Designing a minibinder for a WYL domain-containing protein

A helix-borne tryptophan sits beside a β-strand in the binding site of this target, a WYL domain-containing protein from Enterobacteriaceae. All structures and binding outcomes here are computer predictions, not measurements.

Target sequence: MSAIEQKGQVKVTYASMENPEGISRTLSPTVIITVNGRQHVRAYDWGSSAFKDFVLSRFLDLPELIVPAPAPPRKDTAWEVIIPVRFIANPTLNKAQQEVIKRDYLLEPSEFNIRAPMIFYLCPENNLPKTDDEYAQATDASSHGPFIYPVLAVHAQTGEPIHKYRHAGER

Starting minibinder, 77 residues: HRRRRRRLDYIIIITEDGTLELYLNVRREDGRREFAYFRLRPNDDIRDFLRRVYRFLGPRFFRELLPALLPFLRSRR

Co-folded model of the target and the binder:
Amino acid sequence: MSAIEQKGQVKVTYASMENPEGISRTLSPTVIITVNGRQHVRAYDWGSSAFKDFVLSRFLDLPELIVPAPAPPRKDTAWEVIIPVRFIANPTLNKAQQEVIKRDYLLEPSEFNIRAPMIFYLCPENNLPKTDDEYAQATDASSHGPFIYPVLAVHAQTGEPIHKYRHAGER
Amino acid sequence: HRRRRRRLDYIIIITEDGTLELYLNVRREDGRREFAYFRLRPNDDIRDFLRRVYRFLGPRFFRELLPALLPFLRSRR
């Protein structure tokens, strides 16, 4: 943990659903993120040449601090992208149903700004669509989808579903 | 089963320069959902920051959040 907090270059074995036994990763941490008590680190992953979020509980060993620590070869441009978000009652529901949803959620204030990479964390309890397929289900009036997704998150200015902005500014 | 539960969701971010960013999403007892953003830069007054967060959250949500904040506040100069 302290090696991650120093934000130097570290080597660690990281488990994932794709590689549950873990793979060695070389990371340059930049940001510590705590979401409802669960800790993540955002880091440049030297193996994939990209900034990614890593769940700290998935580190299988103590991170090994590497010295000297070379700087990442590029900036985290996605981190600087700010997205205005609005929560709305799903407009595919009829008007009376939308009013029920508005009362249940009392969407006030319904707008806020968030960094693009943080969009992923918006939905743990609100059951928002996270993919094009889930959004298509949510907006299909002939399906049960609008009842699964009674609240949507959209870009406050364009009206587009917020999940389309998750990767904004990524290189 | 109650439809209107009080709930606190939060994101705490520590940036490279040591700034703490705090995104709060609360569901009040009356069902209102409120969002707030707070920033504590390295030289900002911690007491003023905590007072502003407390004023937004109220005593019960503040008590819930504070253990998650304290490690980052104690590490400051």

The binder's first strand pairs with the target strand around I32 and T34, and its second and third strands add further contacts. Replacements are always in the binder. Each variant is built on and compared with the reference, the best design so far.

1. Does predicted binding survive E16Y/E21Y/F72M intact? No, it weakens greatly. In the reference, loop residue E16 rests on target T30, second-strand E21 forms a salt bridge with target R115, and helical F72 touches target I32. Tyrosine cannot keep that charge pair, but the variant has no reliable placement, so the cause is uncertain.

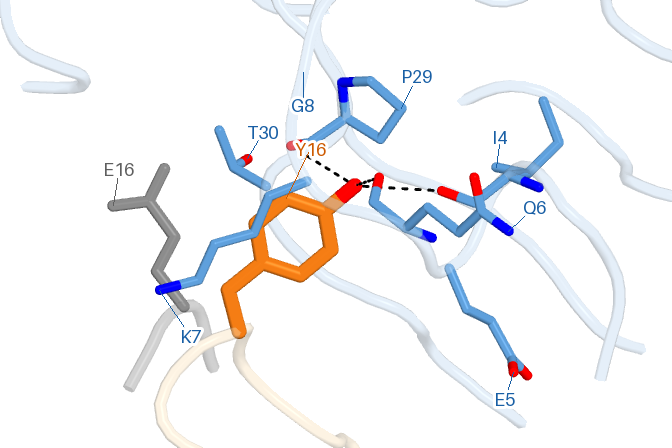
E16Y near target P29 and T30, with the old side chain gray, the new one orange and target residues blue. The close-ups each come from a single predicted structure, whose polar contacts are dashed; the description keeps to bonds found in a majority of the models.

2. How is modelled binding affected by Y10R/E21K? Very negatively. First-strand Y10 ordinarily lies against target N36 and hydrogen-bonds to it and to the G37 backbone. Arginine removes the ring, while lysine at 21 could be repelled by target R115. Both explanations are tentative because no dependable complex emerges.

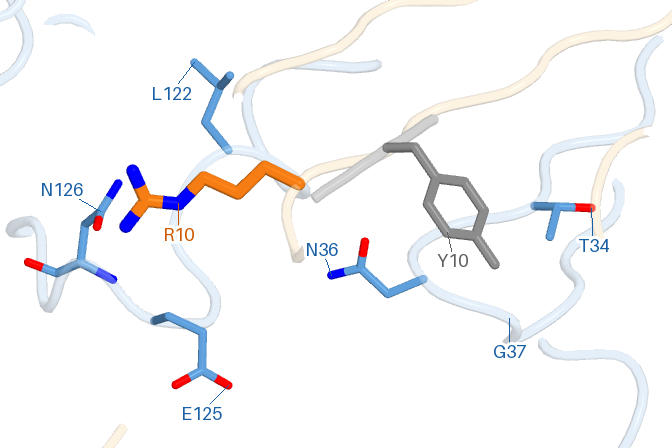
Y10R with target T34, N36, G37 and E125.

3. Would Y10F/E21S/G31K be expected to improve or spoil binding? It is expected to spoil it badly. The binder gives up Y10's hydroxyl and E21's charge, and gains a long side chain where third-strand G31 skims target residues 104–106. The model cannot place this variant convincingly, leaving the individual effects unknown.

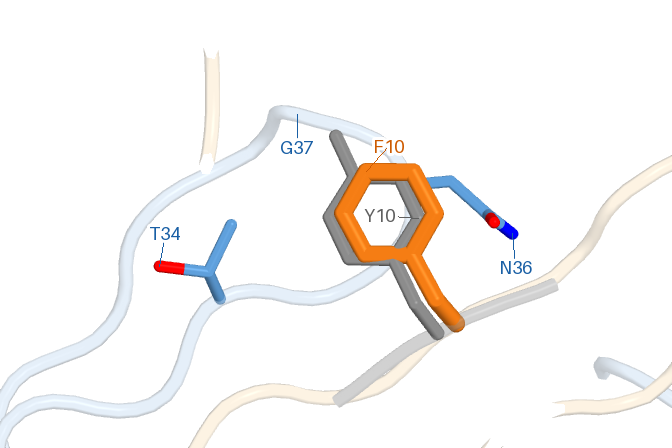
Y10F with target T34, N36 and G37.

4. What is the expected outcome of I14Q/R27H/R33Q? Binding is likely impaired. First-strand Q14 keeps its backbone bond to target I32 but loses isoleucine's packing there. Second-strand H27 lacks arginine's bond to the target D104 backbone. Third-strand Q33 leans on target Y105, without R33's hydrogen bonds to Y105, L106 and N126. The shorter replacements for arginine may lack the necessary reach.

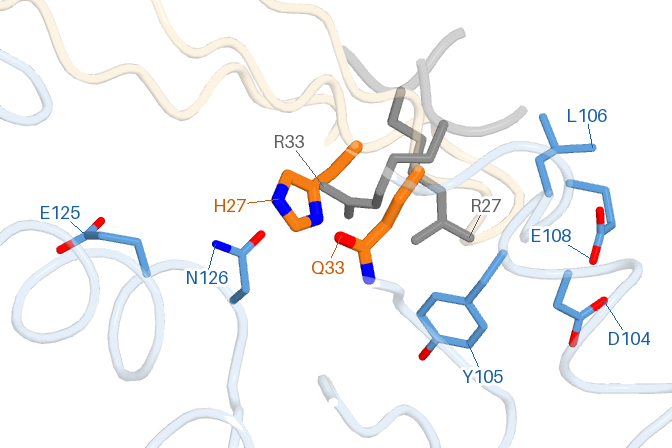
R33Q and R27H with target D104, Y105, L106 and N126.

5. Does modelled binding come through I13A/E16Q/F35Y intact? Yes, and it improves, making this the reference. Q16 adds hydrogen bonds to the backbone of target P29 and T30, and third-strand Y35 preserves the ring's contact with target F87 and F112. First-strand A13 only grazes target V31, I33, W79 and M118, which isoleucine pressed against. Binder T15 now meets W79 and binder Y23 meets M118, so less bulk may let the strands settle, although no replacement is tested alone.

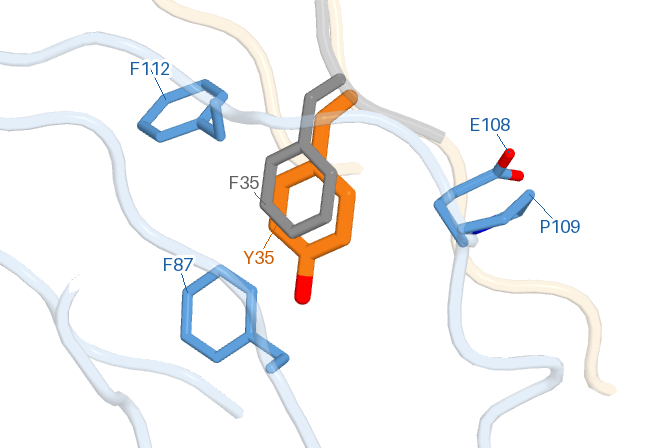
F35Y with target F87, E108, P109 and F112.

6. What does I11K/R32L/F72M do to predicted binding? It lowers it sharply. First-strand K11 retains isoleucine's contacts with target V35 and Y121, adding M118 and a salt bridge to E125. Third-strand L32 still touches target L106, and M72 reaches target T34 as well as I32. The contacts do not readily explain the loss, though a charge among nonpolar neighbors may be costly, and binder R39 now approaches the similarly charged target R115.

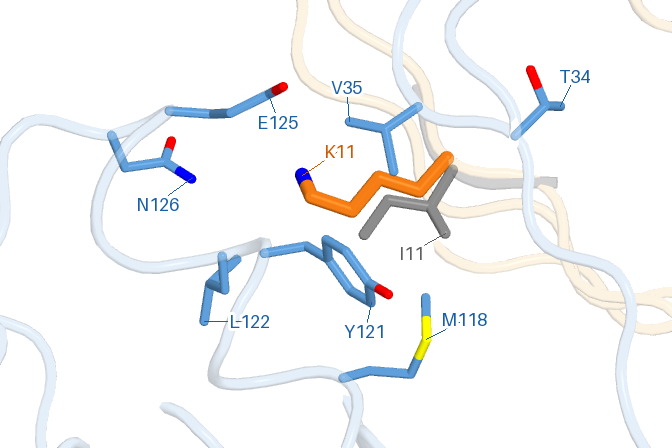
I11K with target V35, M118, Y121 and E125.

7. Is Y10W/I11F/Y35Q predicted to help or harm binding? It is predicted to harm it severely. Larger side chains replace those facing target N36, V35 and Y121, and glutamine removes the ring beside target F87 and F112. Crowding or lost aromatic packing is plausible, but there is no trustworthy bound structure to check.

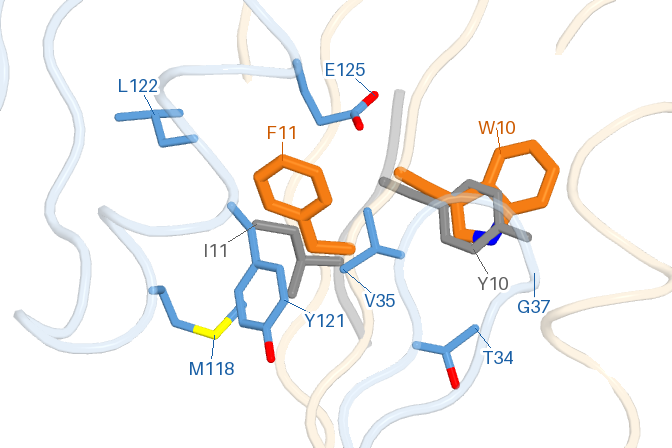
I11F and Y10W with target V35, G37, M118 and Y121.

8. How should A13V/T15D compare with the reference? Binding is likely improved, and both replacements carry forward. V13 nestles against target W79 and M118, which alanine hardly reached. First-strand D15 trades threonine's packing on W79 for a hydrogen bond. Modest nonpolar bulk beside a polar partner seems to suit tryptophan's ring and NH group, though the two contributions cannot be separated.

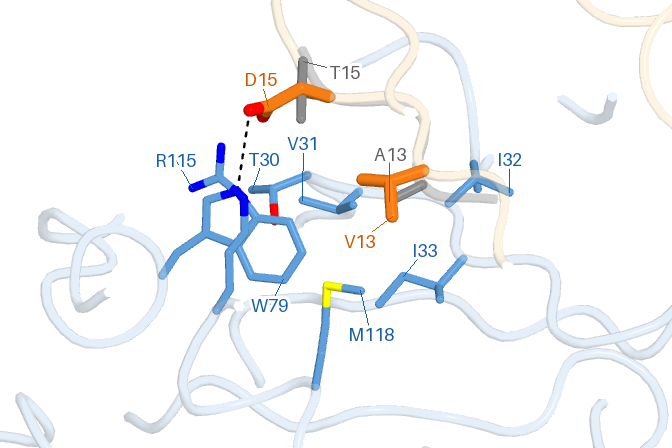
A13V and T15D with target V31, I33, W79 and M118.

9. Does predicted binding withstand I14V/Y23A/R33W? No, it falls steeply. V14 keeps the backbone bond to target I32, but second-strand A23 loses tyrosine's contact with target M118. In this reference, R33 lies along target Y105, L106 and L107, bonds backbone to backbone with E108, and forms a salt bridge with E125. Tryptophan retains only the Y105 contact, suggesting that bulk cannot replace a flexible, charged side chain.

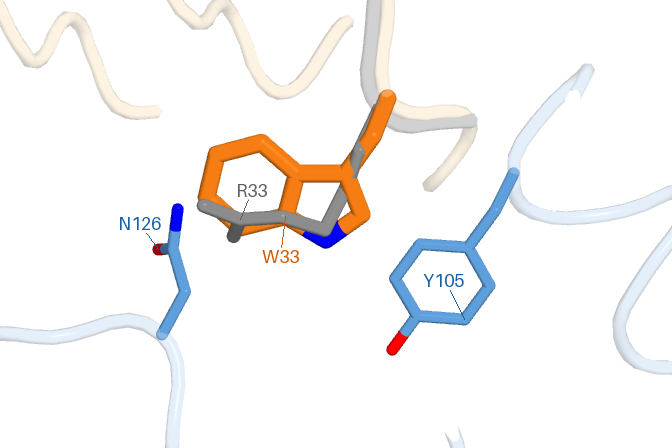
R33W with target Y105 and N126.

10. How does computed binding respond to I14V/D15L/Y23R? Very negatively. V14 again keeps its backbone pairing. L15 touches target V31 and W79 but cannot make aspartate's hydrogen bond, while R23 leaves target M118 to bond with the N113 backbone. Putting a nonpolar group at a polar contact, and the reverse, may account for the decline.

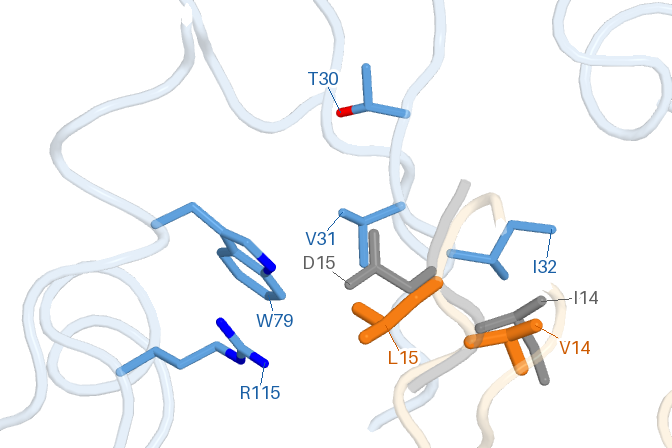
D15L and I14V with target V31, I32, W79 and R115.

11. Would R4E/R33I/E34G tend to strengthen or weaken modelled binding? It tends to weaken it. Loop position 4 has no lasting contact either way, and third-strand position 34 stays peripheral. I33 touches target Y105 and makes backbone bonds to D104 and L106, but the binder shifts. Target E125 loses its salt bridges to both binder positions 27 and 33, which probably contributes.

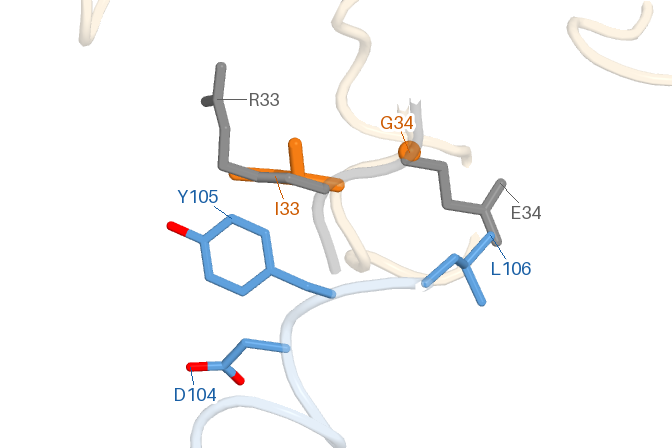
R33I and E34G with target D104, Y105 and L106.

12. What binding outcome is expected from R4Y/D15Y/Y35H? It is likely comparable to the reference, which stays in place. Y4 makes no stable contact. Y15 hydrogen-bonds to target W79 and R115 and rests on V31 and W79, suggesting that position 15 need not be acidic. H35 keeps contact with target F112 but loses the backbone bond to E108, and binder R33 lifts off target residues 105–107. Gains and losses may cancel.

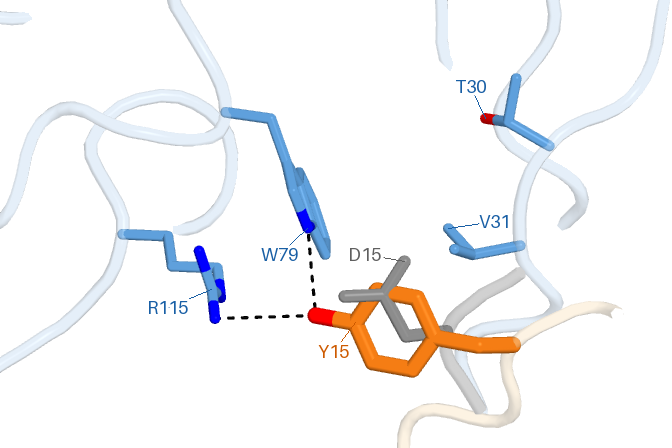
D15Y with target V31, W79 and R115.

13. Does expected binding survive Q16F/Y23M/R33D intact? No, it weakens greatly. F16 keeps glutamine's contacts with target T30 and adds K7, while M23 covers target I114 and M118. D33, however, gives up arginine's packing and bonds, and binder R27 also loses target D104 and E125. A short acid seems ill suited to this acidic neighborhood.

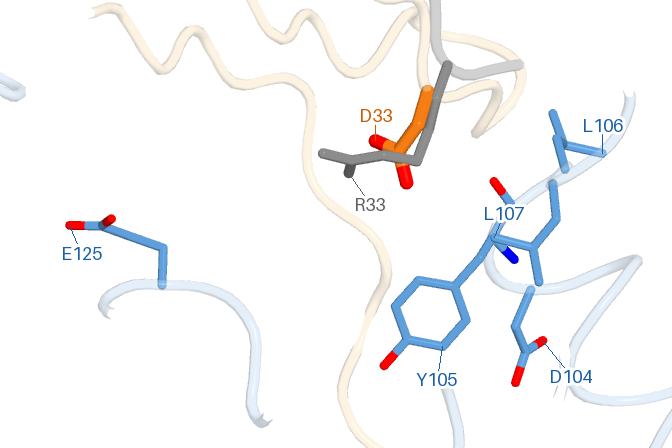
R33D with target D104, Y105, L106 and E125.

14. How is predicted binding affected by V13L/N25H/R27F? Negatively. L13 adds target I33 to valine's contacts, and second-strand H25 gains a hydrogen bond to target N126. But F27 loses arginine's hold on target D104 and E125, binder R33 loses its salt bridge, and binder Y23 leaves target M118. The lost charge pairs may outweigh the additions.

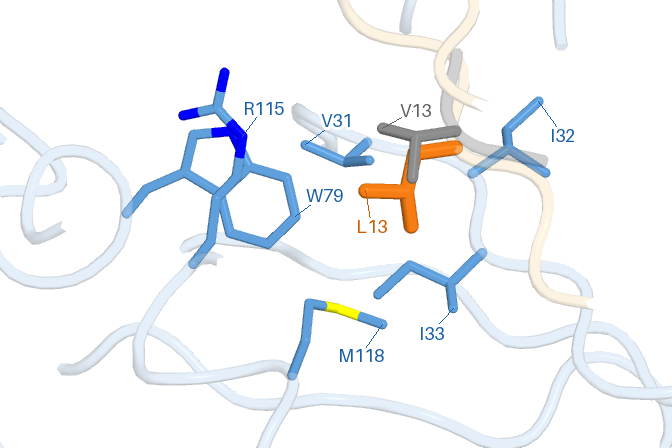
V13L with target I33, W79 and M118.

15. Should Y10F/E34T improve or spoil binding in the model? It spoils it substantially. F10 keeps the contacts with target N36 but, lacking a hydroxyl, loses the bond to the G37 backbone. T34, like the glutamate before it, only brushes target L107. Binder R27 and Y23 also lose contacts. The hydroxyl may help position the binder, though E34T could share responsibility.

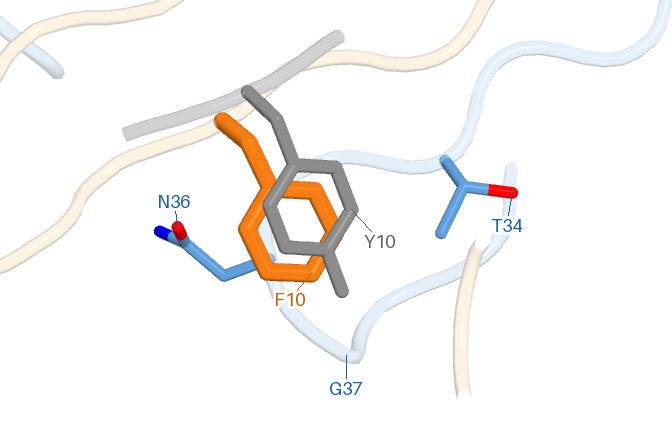
Y10F with target T34, N36 and G37.

16. What is the forecast for Y10Q/V13L/Y23R? Binding is likely much impaired. Q10 scarcely reaches target N36, and R23 again exchanges target M118 for the N113 backbone. The binder shifts: its I11 takes over pairing with N36, and L13 pairs with target T34 instead of touching W79 and M118. The first strand appears to have slipped out of register.

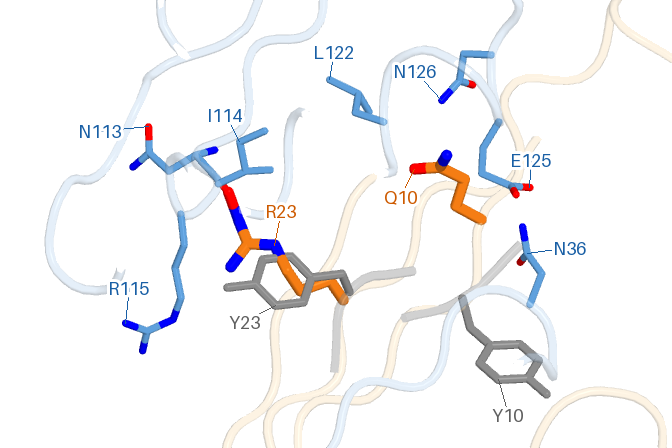
Y10Q and Y23R with target N36, N113, R115 and E125.

The best design overall is variant 8, carrying I13V/T15D/E16Q/F35Y. Its predicted binding is far better than the starting design's, and its interface is modelled with confidence.

Final sequence: HRRRRRRLDYIIVIDQDGTLELYLNVRREDGRREYAYFRLRPNDDIRDFLRRVYRFLGPRFFRELLPALLPFLRSRR

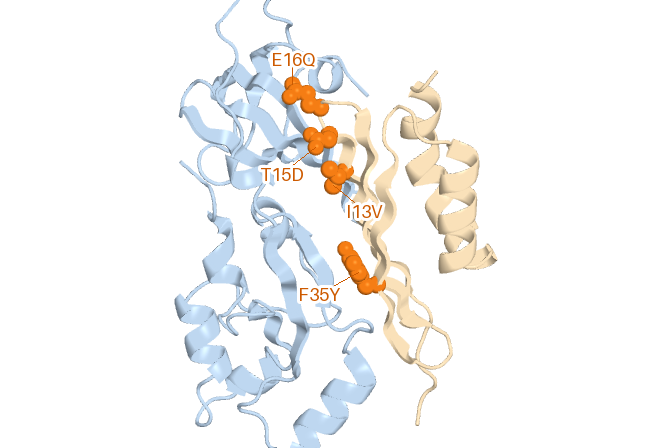
The final complex, with the target pale blue, the binder pale orange and side chains that differ from the start as orange spheres.

The predictions favor a binder whose positions 10, 12, 14 and 16 pair through their backbones with target N36, T34, I32 and T30. Along that stretch, they favor Y10 reaching target G37, nonpolar I11 against V35 and M118, a compact valine at 13 against W79 and M118, a hydrogen-bonding partner for W79 at 15, and glutamine at 16.

On the other strands, they favor binder E21 opposite target R115, Y23 on M118, arginines at 27 and 33 near E125, and an aromatic ring at 35 against F112. Replacing binder Y10, I11, I14, E21, Y23, R27 or R33 always accompanies weaker predicted binding and is best avoided, though each is tested only alongside other replacements.